# Nanobody substitutions against a Sporolactobacillus DUF771 protein

A phenylalanine sits on one helix of this site, flanked by lysines, with a second phenylalanine a turn further along. The target is a DUF771 domain-containing protein from Sporolactobacillus, possibly a single domain of it, and the binder is a nanobody (VHH).

Target sequence: MEQDKTFWNFKDLEQHTGYKYLWLTRNILFRPEWRKKLDADNGGPVFYPRRPGQRWKFIAEPMEQFLKDNFKDLFREAG

Starting nanobody: QVQLVESGGALVQPGGSLRLSCAASGFTLKDALMRWYRQAPGKEREWVAGMLSNGRIISYEDSVKGRFTISRDDARNTVYLQMNSLKPEDTAVYYCNVFGSSHYWGQGTQVTVSS

Backbone model:
């Protein structure tokens, strides 16, 4: 029986959201207000690269839930 | 040229239902973030619903949750807003909005909920 993907790489995140690396990092992943909730070091779903060449990893289900729960604030029209 | 055209707005009684459509031409909707907004007279435009490109990540404003449903028909390149249990406070001009490589707005469609 085939299982859903448990982890996303960055390409998966791009495909699921429709945004590209620069937008996602600038507007979500490296924003302090979001990072404190997202960083796996704080119990969040995102394993941030710590060294050059280290890859991003996202725990798929809680990352998707984060995007749903915060949709309005993440993807609202820029003011 | 890229175009978004909303339709389906009407006068309806409280408790009624409407389905709004937003037909896109000049680009493919499934590659974009789709949103519905509304603006009542004298009020600021407010976000109603949104859908990410995968069509699965969907969210709603609290006041419409459970009553409104956003959906997408890829074959018709059209996004919908199914509005059930309509209330007078839902009266507004409804706009669809697309964000992707560019940012586009439709012209809006009027929904009036009145006894």
């Amino acid at each position: 029986m085939e299982q859903d993907k448990t982890f996303w790489n960055f390409k998966d995140l791009e495909q699921h959201t429709g945004y590209k690396y620069l937008w996602l990092t600038r507007n979500i992943l490296f924003r302090p207000e979001w990072r404190k909730k997202l960083d796996a070091d704080n119990g969040g779903p995102v394993f941030y690269p710590r060294r050059p060449g280290q890859r991003w990893k996202f725990i798929a289900e809680p990352m998707e839930q984060f995007l749903k729960d915060n949709f309005k604030d993440l993807f609202r029209e820029a003011g | 040229q890229v175009q978004l055209v909303e339709s389906g707005g009407a006068l309806v009684q409280p408790g009624g239902s409407l389905r709004l459509s937003c037909a896109a031409s000049g680009f493919t909707l499934k590659d974009a973030l789709m949103r519905w907004y509304r603006q009542a007279p004298g009020k600021e435009r407010e976000w109603v619903a949104g859908m990410l490109s995968n069509g699965r990540i969907i969210s709603y404003e609290d006041s419409v949750k459970g009553r409104f449903t956003i959906s997408r028909d890829d074959a018709r390149n059209t996004v919908y807003l199914q509005m059930n249990s309509l209330k007078p406070e839902d009266t507004a001009v409804y706009y669809c909005n697309v964000f992707g490589s560019s940012h586009y707005w439709g012209q809006g469609t009027q929904v009036t909920v009145s006894s």

All structures and binding outcomes here were computed, and none was measured. Numbering runs sequentially along each chain rather than following an antibody scheme. Every substitution was made in the nanobody, and each variant was built on and compared with the best design so far. The starting design could not be placed on the target with confidence.

## Isoleucine 57 to serine

This CDR2 substitution was expected to hurt, and the starting design was kept. It traded a branched hydrocarbon for a small polar group. Neither version had a reliable binding mode, so no particular contact could be blamed.

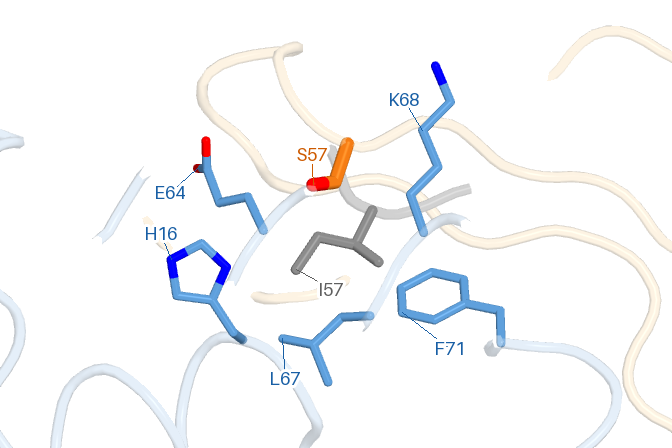
Isoleucine 57 to serine near target Glu64, Leu67 and Phe71, with the old side chain gray, the new one orange and target residues blue. These views use one predicted model apiece and draw its polar contacts as dashes; the text counts only contacts that most of the models share.

## Asparagine 54 to aspartate

Predicted affinity rose with this CDR2 substitution, and it was carried forward. A credible complex now emerged, in which Asp54 lay against the target's His16 and hydrogen-bonded to it. A carboxylate is a strong acceptor for a histidine NH, which may have helped anchor the loop.

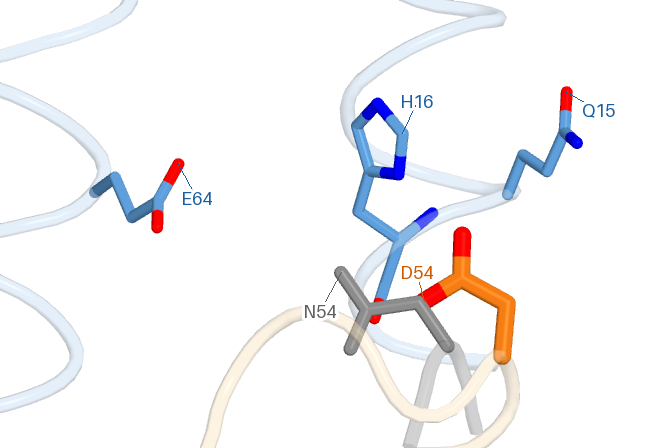
Asparagine 54 to aspartate, with target Gln15, His16 and Glu64.

## Glycine 50 to phenylalanine, asparagine 97 to aspartate

Together these were predicted to diminish binding sharply, and both were dropped. Gly50 in CDR2 had grazed the target's Phe71, and Asn97 in CDR3 its Ala78. The variant had no dependable placement. A ring may have crowded Phe71, or the new charge may have been poorly accommodated.

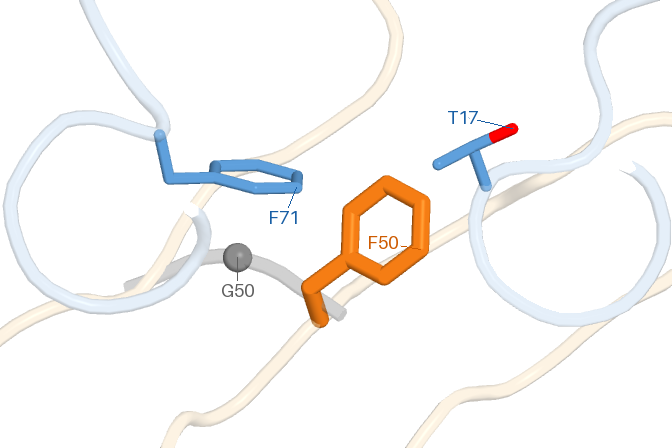
Glycine 50 to phenylalanine, with target Thr17 and Phe71.

## Leucine 52 to isoleucine

This variant was predicted to bind far more weakly and was discarded. Leu52 in CDR2 had nestled among the target's Thr17, Phe71 and Phe75, whereas isoleucine left the binding mode uncertain. The two are equally large and similarly hydrophobic, but isoleucine branches closer to the backbone, so shape probably mattered here.

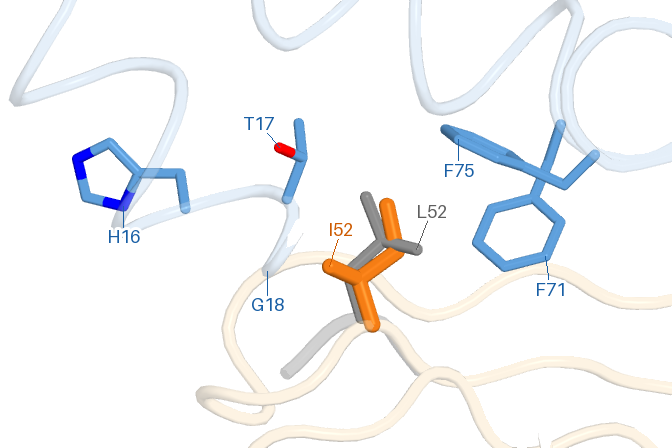
Leucine 52 to isoleucine, with target Thr17, Phe71 and Phe75.

## Serine 53 to alanine

Alanine at this CDR2 position was expected to help, and it stayed. Ser53 had hydrogen-bonded to the backbone of the target's Gln15 and Gly18, while Ala53 only brushed that stretch. However, the nanobody's Asp54 gained a backbone-to-backbone hydrogen bond with target His16, Leu33 reached target Phe75, and Phe99 reached target Trp23. Arg56 lost its contact with target His16. Removing the hydroxyl may have let the loop settle better.

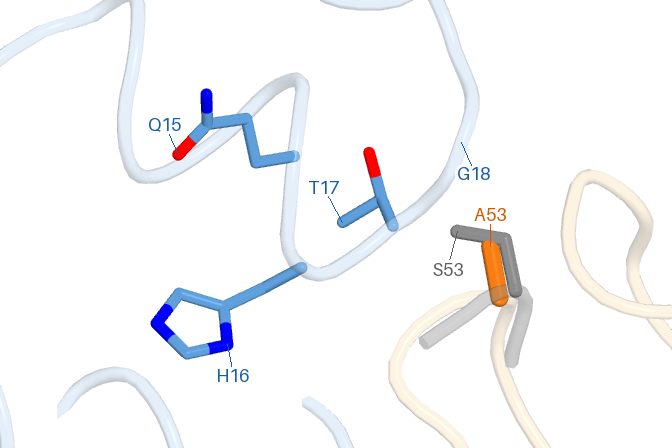
Serine 53 to alanine, with target Gln15, His16, Thr17 and Gly18.

## Arginine 56 to lysine

This CDR2 substitution was predicted to be harmless but no improvement, so arginine remained. Arg56 had formed a salt bridge with the target's Glu64, whereas Lys56 just skimmed its Met1. The nanobody's Phe99 also left target Trp23. That particular salt bridge seemed dispensable, at least with the positive charge retained.

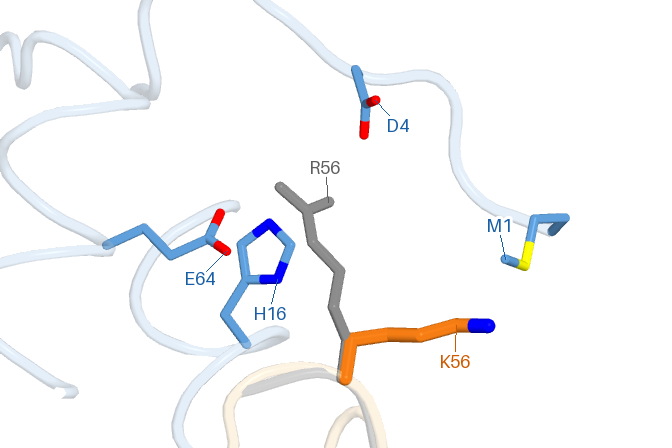
Arginine 56 to lysine, with target Met1, Asp4 and Glu64.

## Methionine 34 to threonine

Threonine here in CDR1 was predicted to boost binding, giving a new best design so far. Neither side chain had a lasting contact with the target. The nanobody's Arg56 exchanged its salt bridge to target Glu64 for contact with Glu2, and Phe99 lost target Trp23. These shifts did not explain the gain. Position 34 usually faces a nanobody's core, so the effect may have been indirect.

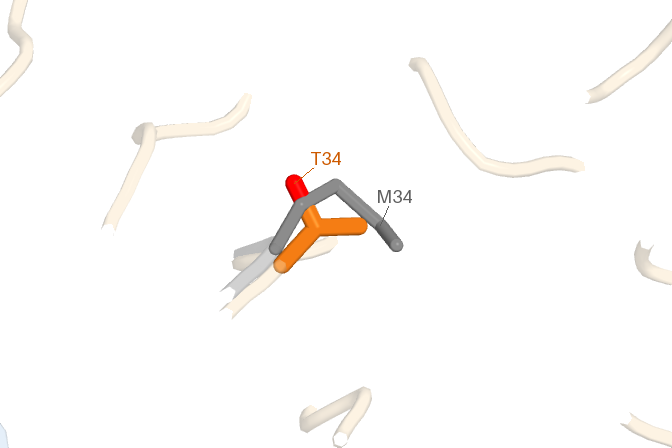
Methionine 34 to threonine, with no target residue near enough to draw.

## Glycine 50 to threonine, methionine 51 to glutamate, isoleucine 57 to phenylalanine

Predicted affinity fell steeply with this CDR2 trio, which was rejected. Gly50 and Met51 had lightly touched the target's Phe71, and Ile57 had rested against its Glu64 and Leu67. No trustworthy complex remained. Added bulk at 50 or 57, or a charge at the normally inward-facing 51, could each have been responsible.

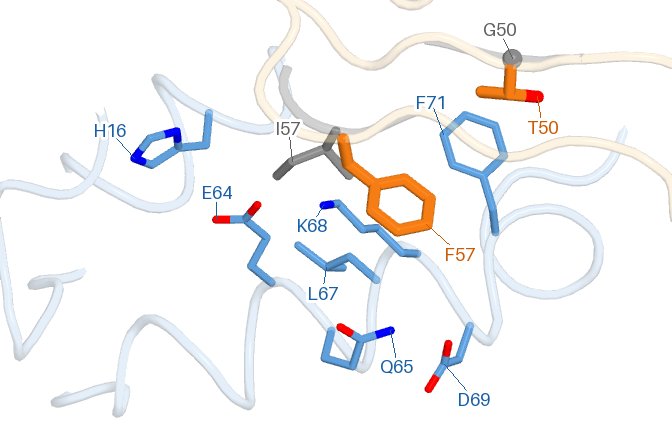
Isoleucine 57 to phenylalanine and glycine 50 to threonine, overlaid on the earlier design's pose, with target Glu64, Leu67 and Phe71.

## Arginine 56 to asparagine

The asparagine variant was predicted to bind more weakly, so arginine again remained. Arg56 had leaned on the target's Glu2, while Asn56 made only glancing contact with its Glu64 and Lys68. Since lysine had been tolerated, a long, positive side chain probably suited this acidic part of the target.

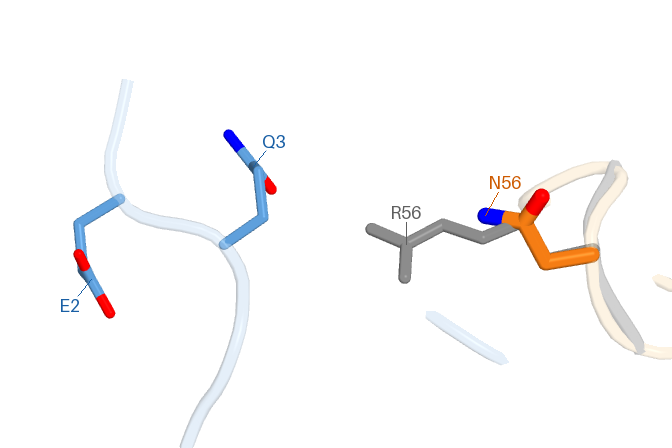
Arginine 56 to asparagine, with target Glu2 and Gln3.

## Leucine 33 to methionine

This CDR1 substitution left predicted affinity about level and was not kept. Leu33 had contacted the target's Tyr19, Phe71 and Phe75, and methionine held on to all but Phe75. The nanobody's Tyr37 gained contact with target Glu77 and Arg45 formed a salt bridge to it, while Arg56 left target Glu2. Either hydrophobic side chain apparently suited these rings.

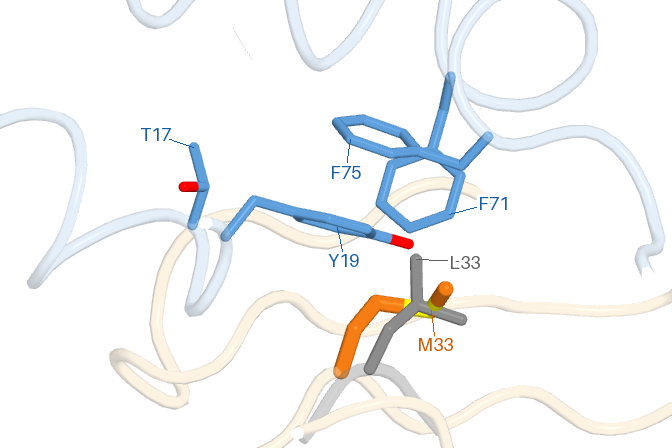
Leucine 33 to methionine, with target Tyr19, Phe71 and Phe75.

## Isoleucine 58 to threonine, serine 59 to asparagine, serine 102 to aspartate

This set was expected to make little difference and was not adopted. In CDR2, position 58 stayed marginal near the target's Lys68. Asn59, like serine, hydrogen-bonded to that lysine's backbone and lay against target Phe71. Position 102 in CDR3 had no persistent contact either way.

The nanobody's Arg35 and Tyr37 gained hydrogen bonds to the backbone of target Arg76, and Trp47 gained contact with that residue, while Arg56 left target Glu2. The added contacts brought no net predicted benefit.

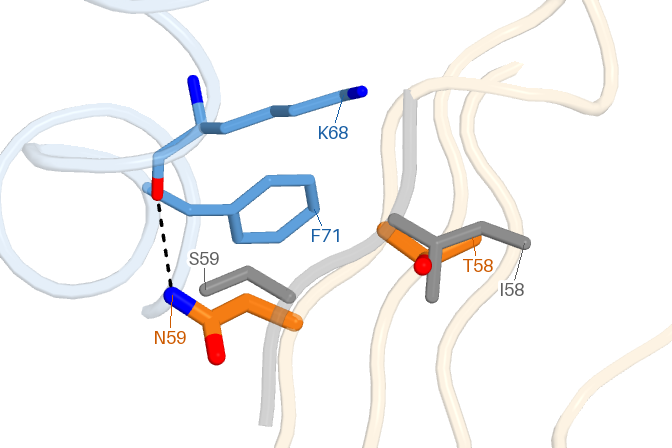
Serine 59 to asparagine and isoleucine 58 to threonine, with target Lys68 and Phe71.

## Arginine 35 to serine, arginine 56 to tyrosine, isoleucine 58 to leucine

The combination was expected to hurt badly and was set aside. Arg35 in CDR1 had hydrogen-bonded to the backbone of the target's Phe75, Arg56 had met its Glu2, and Ile58 had grazed its Lys68. The variant could not be positioned reliably. Losing the reach and charge of both arginines was a plausible cause, though no substitution was isolated.

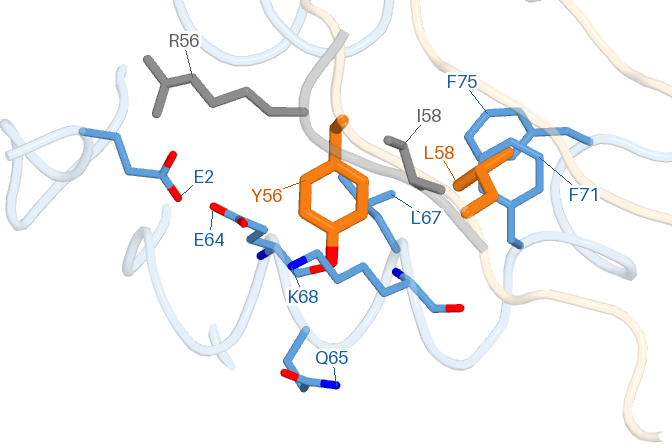
Arginine 56 to tyrosine and isoleucine 58 to leucine, overlaid on the earlier design's pose, with target Glu2, Glu64 and Lys68.

## Alanine 32 to tyrosine, serine 59 to asparagine, phenylalanine 99 to valine

This variant was predicted to bind more tightly, and all three substitutions were carried forward. Position 32 in CDR1 had no stable target contact before or after. Asn59 preserved serine's contacts with the target's Lys68 backbone and Phe71. In CDR3, Phe99 had touched target Tyr19, whereas Val99 met Gly79.

The nanobody's Arg35 gained hydrogen bonds to the backbone of target Arg76 and Ala78, and Tyr37 to that of Arg76. Leu33 lost target Phe71, and Arg56 lost target Glu2. Smaller valine may have made room for the target's tail, but the credit belonged to the set.

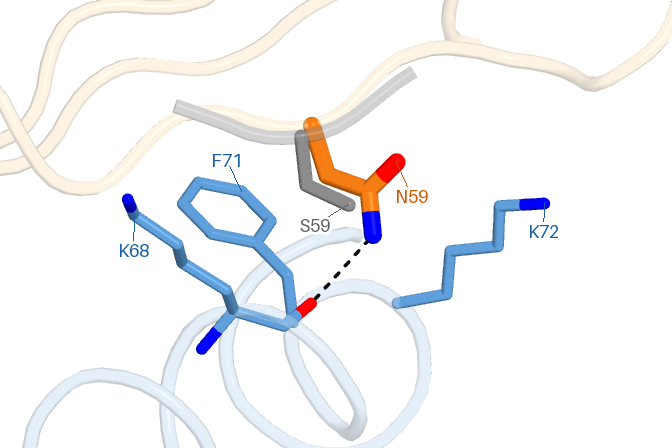
Serine 59 to asparagine, with target Lys68, Phe71 and Lys72.

## Leucine 29 to isoleucine, asparagine 59 to aspartate

The pair was predicted to be helpful and was retained. Neither residue at 29 in CDR1 engaged the target steadily. Asp59 gave up the hydrogen bond to the target's Lys68 backbone, stayed against its Phe71, and formed a salt bridge with its Lys72. That charge pairing was the likelier explanation, although it was not tested alone.

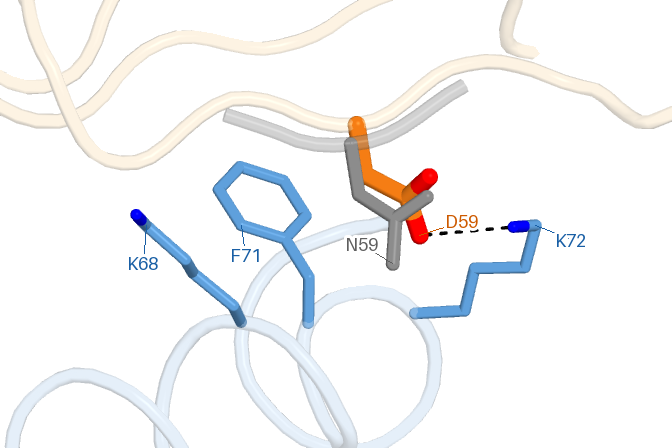
Asparagine 59 to aspartate, with target Lys68, Phe71 and Lys72.

## Glycine 50 to isoleucine

Predicted affinity dropped sharply, so glycine stayed. Gly50 had only skimmed the target's Phe71, yet isoleucine alone was enough to leave the complex unresolved. Together with the earlier variants carrying phenylalanine or threonine here, this suggested that glycine left space the target's ring needed.

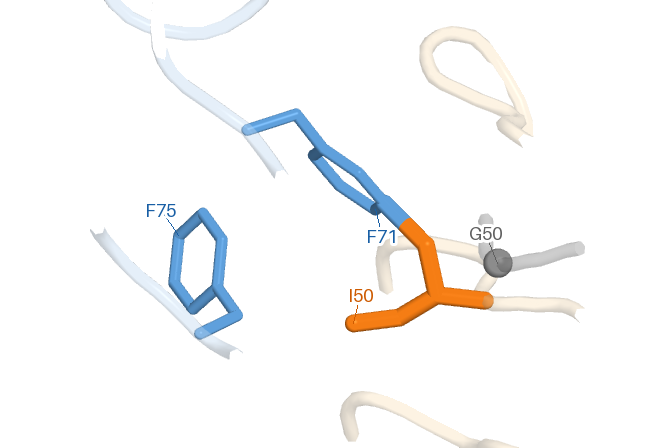
Glycine 50 to isoleucine, with target Phe71 and Phe75.

## Leucine 33 to threonine, arginine 35 to tyrosine, arginine 56 to threonine

These were predicted to be very harmful together and were discarded. Leu33 had lain against the target's Tyr19 and Phe75, and Arg35 had hydrogen-bonded to the backbone of its Phe75, Arg76 and Ala78. Arg56 by then touched target Gln3 and was again paired with Glu64. No convincing placement survived, perhaps because hydrophobic contact, hydrogen-bond donors and charge were all reduced at once.

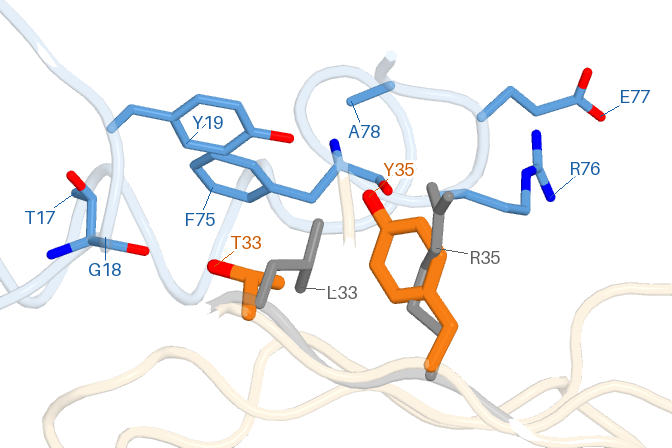
Arginine 35 to tyrosine and leucine 33 to threonine, overlaid on the earlier design's pose, with target Tyr19, Phe75, Arg76 and Ala78.

## Leucine 52 to glycine, aspartate 54 to tyrosine, aspartate 59 to leucine

This variant was predicted to bind much more weakly and was not kept. Leu52 had fitted against the target's Thr17, Phe71 and Phe75, Asp54 had hydrogen-bonded to its His16, and Asp59 had paired with its Lys72. With all three replaced, the binding mode became uncertain, and their separate costs could not be told apart.

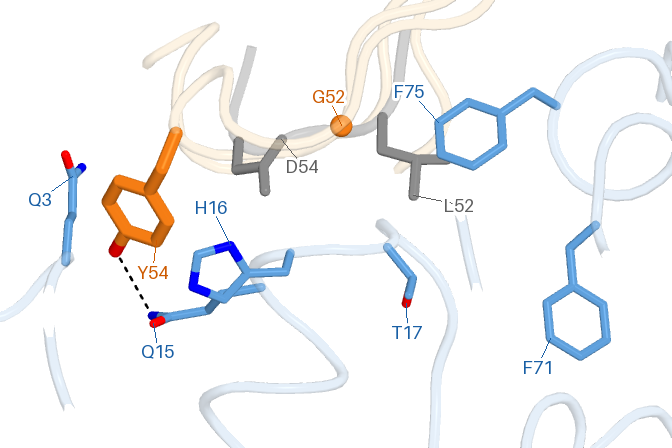
Aspartate 54 to tyrosine and leucine 52 to glycine, with target His16, Thr17, Phe71 and Phe75.

## What the predictions favor against this target

The best design overall came from leucine 29 to isoleucine with asparagine 59 to aspartate, and also carried Tyr32, Thr34, Ala53, Asp54 and Val99. It had a confidently modelled interface and was predicted to bind far more tightly than the start.

Final nanobody: QVQLVESGGALVQPGGSLRLSCAASGFTIKDYLTRWYRQAPGKEREWVAGMLADGRIIDYEDSVKGRFTISRDDARNTVYLQMNSLKPEDTAVYYCNVVGSSHYWGQGTQVTVSS

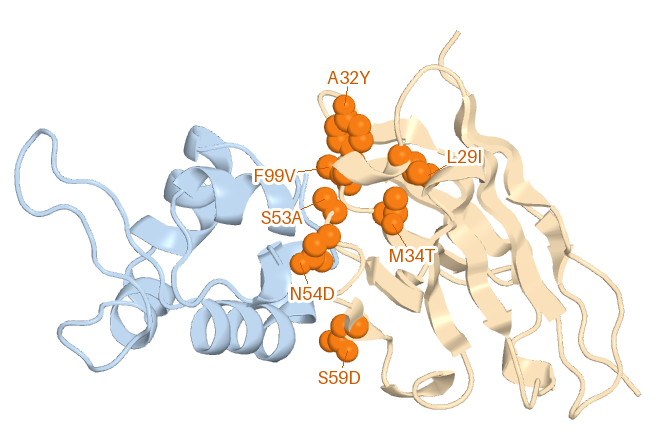
The final complex, with the target pale blue, the nanobody pale orange and side chains that differ from the start as orange spheres.

The predictions favored hydrophobic side chains around the target's Phe71 and Phe75, with Tyr19 and Leu67 at the edges. The nanobody supplied Leu52, Ile57, framework Trp47 and Leu33, where methionine also served. Glycine at 50 appeared to provide clearance.

Around that center, they favored aspartate at 54 for the target's His16, and alanine at 53, whose backbone ended up hydrogen-bonded to target His16 and Thr17. Aspartate at 59, joined by framework Asp62, paired with target Lys72, and a long, positive residue suited 56, near target Glu64. The nanobody's Arg35 and Tyr37 held the backbone of the target's tail, while Val99 and His103 met its Gly79.

The predictions argued against bulk at 50, isoleucine at 52, serine at 57 and asparagine at 56. Replacing Arg35, Asp54 or Asp59 also looked risky, though that evidence came only from combined substitutions.